# A nanobody on the surface of shikimate kinase

The nanobody in this story covered a patch of shikimate kinase from Sporomusaceae where β-strands meet neighbouring helices and loops. The surface offered hydrophobic side chains and exposed backbone, mixed with acidic and basic residues.

Target sequence: MKNIVLIGMPGSGKSSIGAMVSEKLKTTFLDIDHYIEVKEQKKIPELFLSGEAYFRQIESNAVKELYRENSLVIATGGGIVTRPENMVLLRETGIIFYIERPLPMILASSDLTTRPLLAEDNNKIYTLHQERKHLYENYCHFRIPNHGILEKAAEQIVTIIKESQ

Starting nanobody: DVQLVESGGGLVQAGGSLRLSCAASGFNFEYYIMYWGRQAPGKGREWVSFIIHRGGTTAYASSVKGRFTISRDNAKNTLYLQMNNLKPEDTALYYCAKEFFSFGGKYSLSWGQGTQVTVSS

Computed backbone of the complex, before any changes:
């Protein structure tokens, strides 16, 4: 089975939906930010203290380590799309799902204090979205709306995967 | 009902080898990322190694890379740690753990009881 890769804004529900998809498909869920934190023995905000470019290189190295796996459900960080190299590798071995959650819903229901680019000003999410929306749209194979019913989004992904087999 | 039972620890001279085992029950072992960690006397617990569900990707702490090898046998629900060229600083209580994602959106580790490894100089 190809990898199942979830992209989208911080707070779009990638990890929760990804965990549900992995449970339904009986395979492994991996959040790439968590993978990084374990390997680096530092939290993402701590890595950003050395600069965003430093973190992006660590993130790209993680993609290089993981993309040749199979049958993983991978939740990615919101900025993984900003380096085209990441998306070339992830698309080679996986199917890319863009998890779309309305920005007002992200602001109302998400804890963004641990997201380095959003922690001090949650309203920067609108700027971040403007910068990244075209990347999510261009790199994804499928768009999956998340209006709060996580099971519905997970079921759409599972249906698409089963139909493409 | 998750149970993780470590074994294979013991006393060994520096430069020696040990193979640790972790018998897993109460969950679908093959679907989980598995970890080894250790706790030296007077120190906090540190991660040693992990292995993904199919065994393709492994990772190691820098202090053990090249000396330790993590593996798993999903048919036997068993995780292994082959430890070669052991050093006195490897003396610790060694734990296995499984990773899971809770509905609260947080990663958690379920740890075993541990097995003691003592390396004499």

A script made each mutant from the best design so far, called the reference. Every structure and binding effect here was computed, and none was measured.

## The binding loops and their footholds

The first mutant was Tyr31Asp, in the binder's CDR1 loop. The tyrosine had rested against target Lys26, while its backbone hydrogen-bonded to target Thr28. With Tyr31Asp in place, the binder was predicted to underperform the reference. No reliable pose emerged, so losing the ring's packing was only a possible cause.

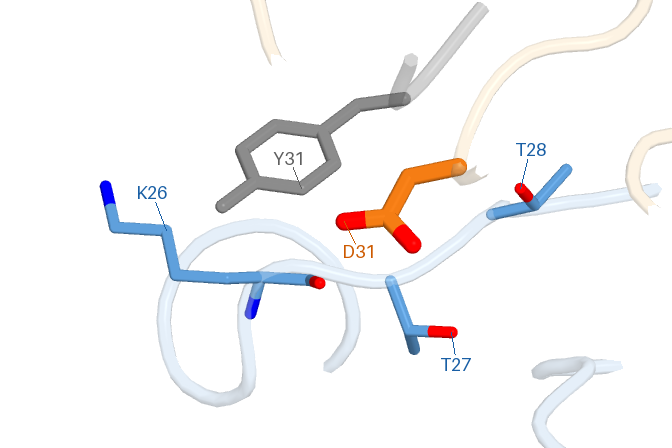
Tyr31Asp beside target Lys26, Thr27 and Thr28, with the old side chain in gray, the new one in orange and the target's residues in blue. Each close-up shows one of several predicted models, with close polar atoms joined by dashes; the text follows the consensus of the predictions, so the two can differ.

Tyr31Asp + Phe101Tyr paired that mutation with one in CDR3, where the phenylalanine had touched target Ser15, Ser16, Ala19 and Phe29. For this mutant, the modelled interface bound worse. Its placement was again uncertain, and since Asp31 had already hurt alone, little could be learned about Tyr101.

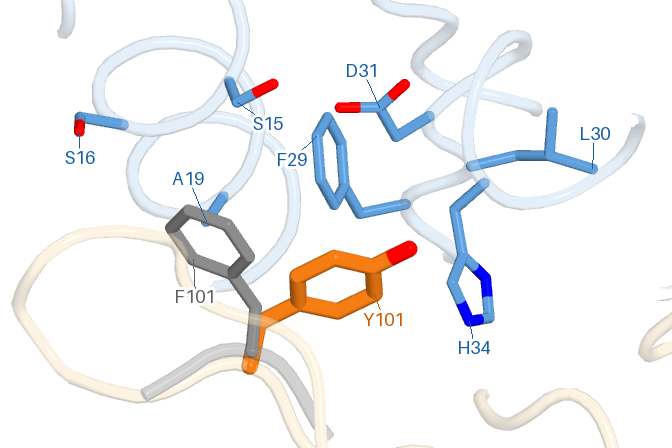
Phe101Tyr among target residues including Ser15, Ser16, Ala19 and Phe29.

In Tyr35Ile + Thr57Glu, the binder's Tyr35 had only grazed target His34 and Val38, while Thr57, in CDR2, had hydrogen-bonded to target Glu69 through both backbone and side chain. So altered, the binder was expected to engage the target less readily. There was no dependable pose. Repulsion from Glu69 was plausible, but either mutation could have been responsible.

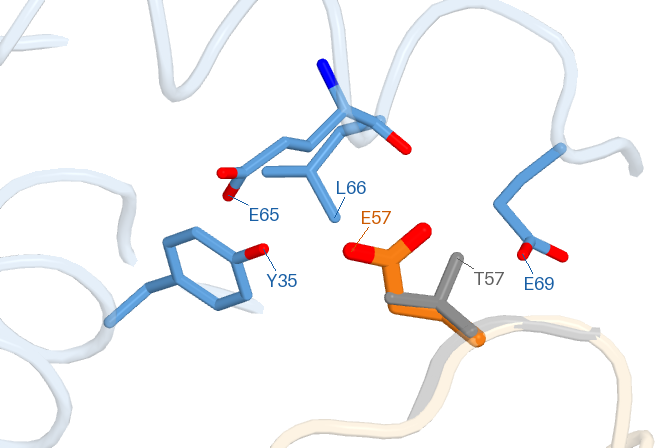
Thr57Glu, overlaid on the earlier design's pose, near target Tyr35, Glu65, Leu66 and Glu69.

Arg54Asn replaced a CDR2 arginine that had brushed target Asn70 and Ser71. Should the binder carry it, the prediction went, affinity would fall. The mutant could not be placed with confidence, and the arginine's faint contacts did not explain the loss.

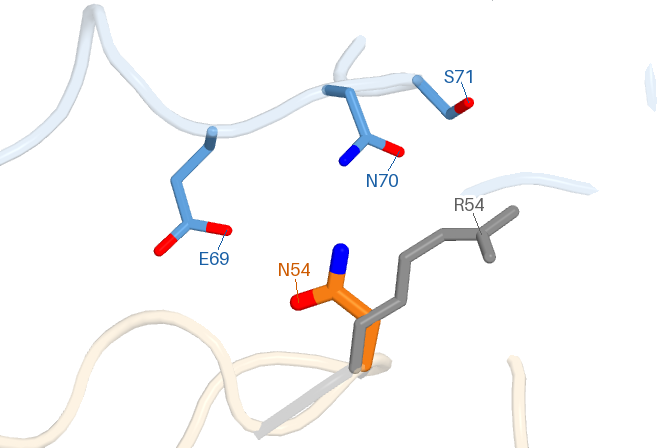
Arg54Asn, overlaid on the earlier design's pose, near target Glu69, Asn70 and Ser71.

Ala59Val + Phe101Leu enlarged a CDR2 alanine lying against target Lys39 and removed the ring that had reached target Ala19 and Phe29. The computed consequence was roughly preserved binding. Val59 added contact with target Tyr35, but Leu101 only skimmed target Ser15 and Ala19, and binder Phe50 lost its hold on Lys39. Gains and losses may have cancelled.

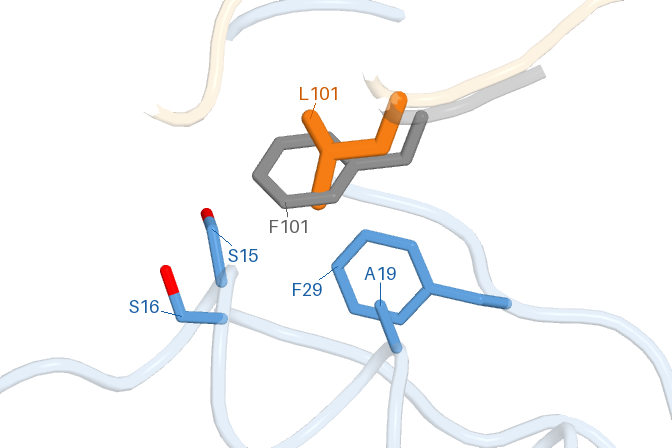
Phe101Leu facing target Ser15, Ser16, Ala19 and Phe29.

Thr57Arg + Tyr107Leu changed the threonine bonded to target Glu69 and a CDR3 tyrosine that had lain across target Phe29, Asp31 and His34, hydrogen-bonding to that aspartate's backbone. With both in place, the modelled binder fell short of the reference. Lost hydrogen bonds might have been the reason, though no trustworthy pose could show it. The starting design remained the reference.

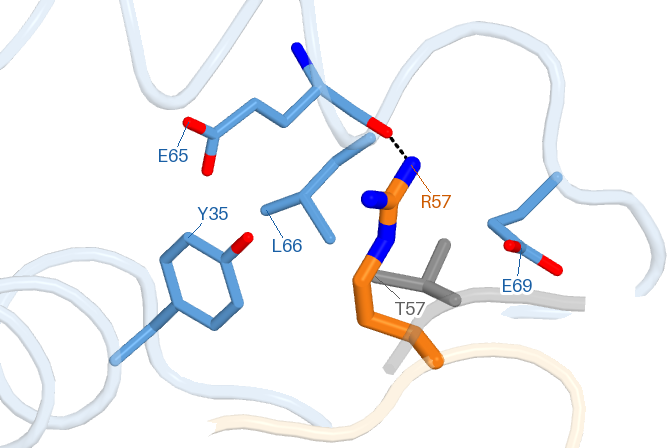
Thr57Arg beside target Tyr35, Glu65, Leu66 and Glu69.

## Around the target's Thr28 strand

His53Gly removed a CDR2 side chain that had hydrogen-bonded to target Thr28 and pressed against both it and Leu72. For this mutant, the interface was predicted to bind better, and it became the reference. Gly53 hardly reached Thr28, but neighbouring binder Ile52 now settled onto target Leu30. Removing bulk probably let the loop seat more comfortably, even at the cost of a hydrogen bond.

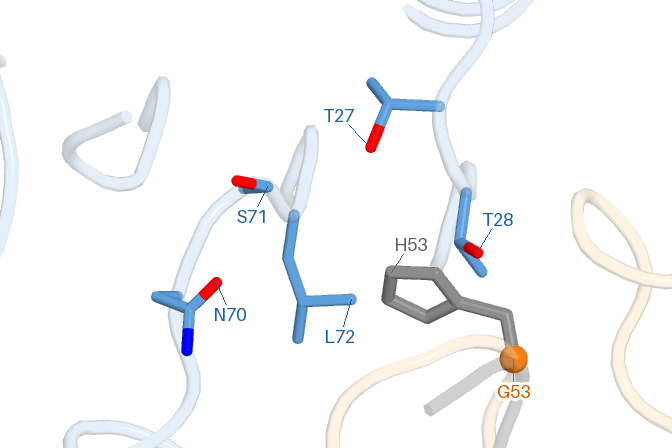
His53Gly with target Thr27, Thr28, Asn70, Ser71 and Leu72.

Tyr31Arg replaced the CDR1 tyrosine, which by now leaned on target Lys26 and Thr27. Carrying arginine, the binder was expected to bind more readily, and the mutation was kept. Arg31 retained those contacts and the backbone bond to target Thr28, adding a salt bridge to target Glu23 and a hydrogen bond to the backbone of Thr27. These apparently outweighed the nearby positive charge of Lys26.

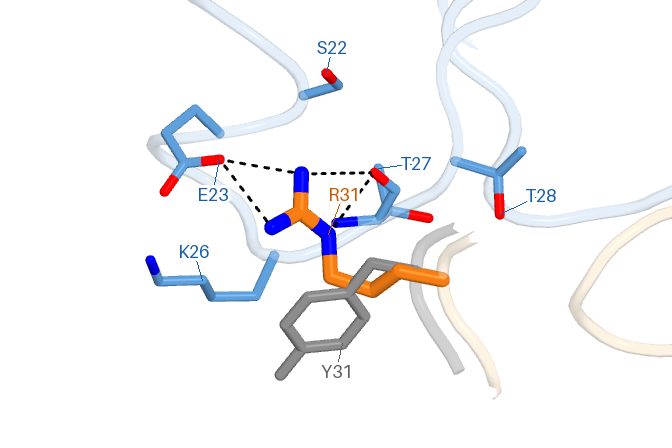
Tyr31Arg with target Ser22, Glu23, Lys26, Thr27 and Thr28.

Arg31Asp reversed the charge of the residue paired with target Glu23. Were the binder to carry it, its predicted affinity would fall steeply. The aspartate still touched target Lys26 and Thr27, but the salt bridge and the hydrogen bond to Thr27 were gone. Elsewhere, binder Arg54 and Gly55 gained hydrogen bonds while Thr57 lost one. A short acidic side chain likely suited the neighbourhood of Glu23 poorly.

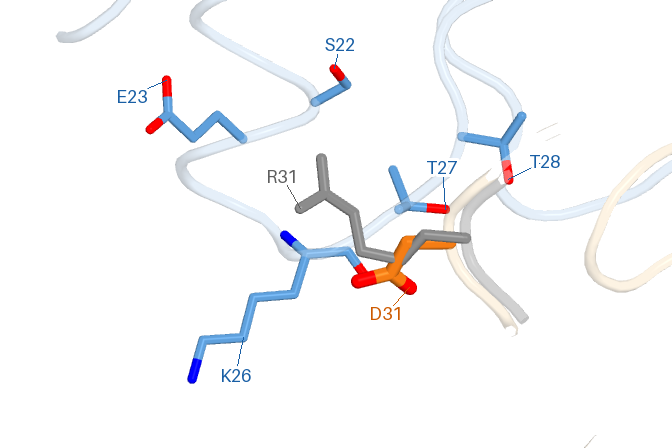
Arg31Asp beside target Ser22, Glu23, Lys26, Thr27 and Thr28.

## The patches at target Glu69 and His34

Thr57Asn exchanged one polar side chain for another. The threonine had bonded to target Glu69 and to the backbone of target Glu65. The computed consequence was greatly weakened binding. Asn57 kept most of these contacts but lacked the side-chain hydrogen bond to Glu69, suggesting that the precise placement of threonine's hydroxyl mattered more than polarity alone.

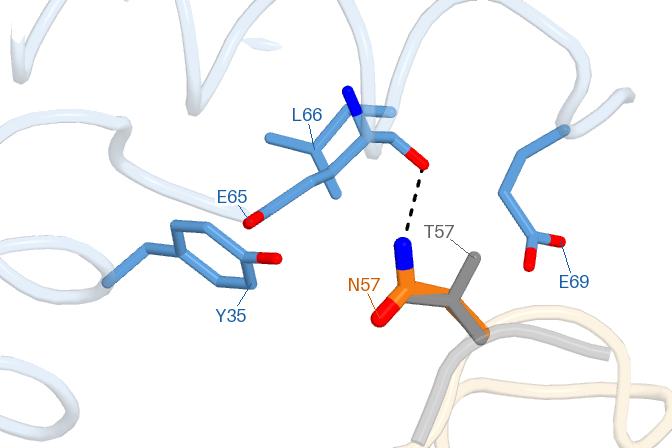
Thr57Asn with target Tyr35, Glu65, Leu66 and Glu69.

Phe101Tyr + Tyr107Pro altered two CDR3 rings. The first had touched target Ser15, Ala19 and Phe29, and the second target Phe29, Asp31 and His34. With the pair in place, the binder was predicted to outbind the reference by a wide margin, and both mutations were carried forward. Tyr101 now lay against target Phe29 and Asp31, while Pro107 kept only His34. Proline restricts the backbone and may have steadied the loop as Tyr101 took over some packing, but neither mutation could be credited alone.

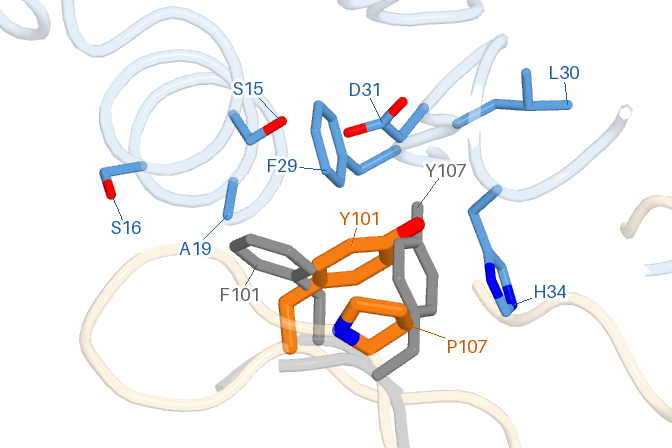
Phe101Tyr + Tyr107Pro among target residues including Ala19, Phe29, Asp31 and His34.

## The target's strands and their flanks

Gly53Asn + Gly104Ala gave side chains to two glycines. Gly53 had grazed target Thr28, and Gly104, in CDR3, had bonded through its backbone to target Ser16. For this mutant, the modelled interface bound much as before, and the reference stood. Asn53 made only glancing contact with target Thr28, Glu69 and Leu72, while Ala104 kept the backbone bond, so both seemed tolerated without adding much.

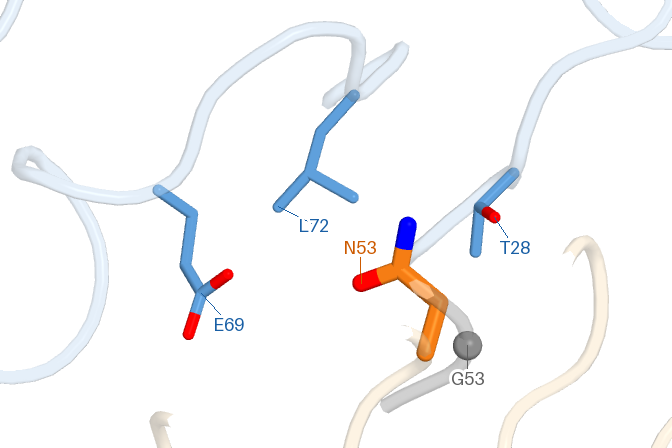
Gly53Asn near target Thr28, Glu69 and Leu72.

Arg31Tyr restored the original CDR1 residue. The arginine had been bridging to target Glu23 and hydrogen-bonding to the backbones of target Ser22 and Thr27. With tyrosine back, the binder was expected to bind far less readily. Packing against target Lys26 and Thr27 survived, as did the backbone bond to Thr28, which pointed to arginine's polar side-chain contacts as its advantage.

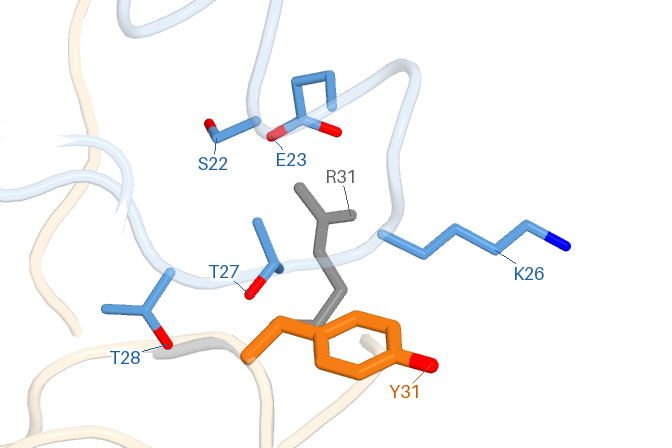
Arg31Tyr with target Ser22, Glu23, Lys26, Thr27 and Thr28.

Ile52Val + Pro107Met shortened the CDR2 residue resting on target Leu30 and replaced the proline against target His34. Should the binder carry both, its computed affinity would drop sharply. Val52 scarcely reached target Leu30, Glu69 and Leu72. Met107 still touched His34, but binder Glu99 lost its hydrogen bond to that histidine. Looser packing, a more flexible CDR3 or both could have been responsible.

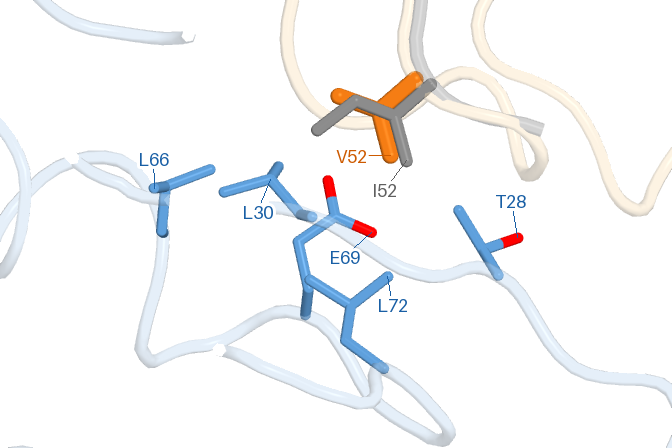
Ile52Val with target Thr28, Leu30, Leu66, Glu69 and Leu72.

Ile52Val + Gly55Ala trimmed the same isoleucine over target Leu30 and added a methyl group to a CDR2 glycine with no lasting target contact. The predicted consequence was strengthened binding, making this the new reference. Here Val52 nestled against target Leu30, Glu69 and Leu72, and Ala55 also met Glu69. Valine's fit therefore seemed to depend on its companion mutation, though neither was tested alone.

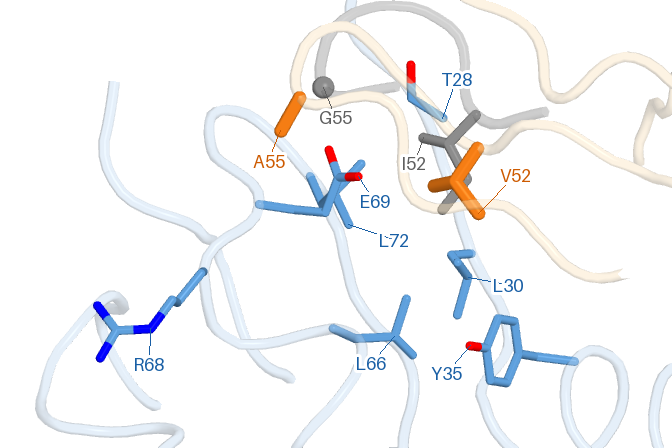
Ile52Val + Gly55Ala among target residues including Leu30, Glu69 and Leu72.

## The interface as a whole

That last mutant was the best overall. It carried Tyr31Arg + Ile52Val + His53Gly + Gly55Ala + Phe101Tyr + Tyr107Pro, had a confidently modelled interface, and was predicted to bind far better than the starting nanobody.

Final nanobody: DVQLVESGGGLVQAGGSLRLSCAASGFNFERYIMYWGRQAPGKGREWVSFIVGRAGTTAYASSVKGRFTISRDNAKNTLYLQMNNLKPEDTALYYCAKEFYSFGGKPSLSWGQGTQVTVSS

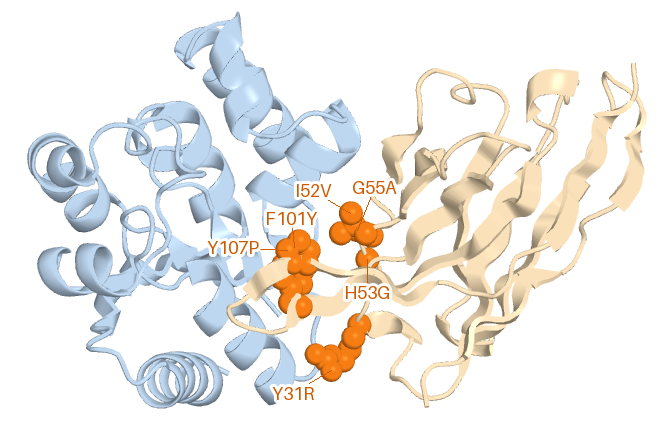
The whole final complex, with the target in pale blue, the binder in pale orange and the side chains that differ from the start as orange spheres.

The predictions favored a long, positive arginine at binder position 31, reaching target Glu23 and the nearby backbone. In CDR2 they favored threonine at 57 for its bond to target Glu69, little bulk at 53, and compact hydrophobic valine and alanine together at 52 and 55. In CDR3 they favored aromatic Tyr101, over target Phe29 and Asp31, paired with rigid Pro107 at target His34.

Unchanged binder residues completed the modelled interface. Ile33 covered target Thr28 and Leu30, the rings of Tyr35, Trp47 and Phe50 gathered around target Val38, and Glu99 hydrogen-bonded to target His34.

The predictions argued against aspartate or a return to tyrosine at binder position 31, and against asparagine at 54 or 57. Charged residues at 57 and leucine or methionine at 107 also looked unpromising, though each was tried only alongside another mutation.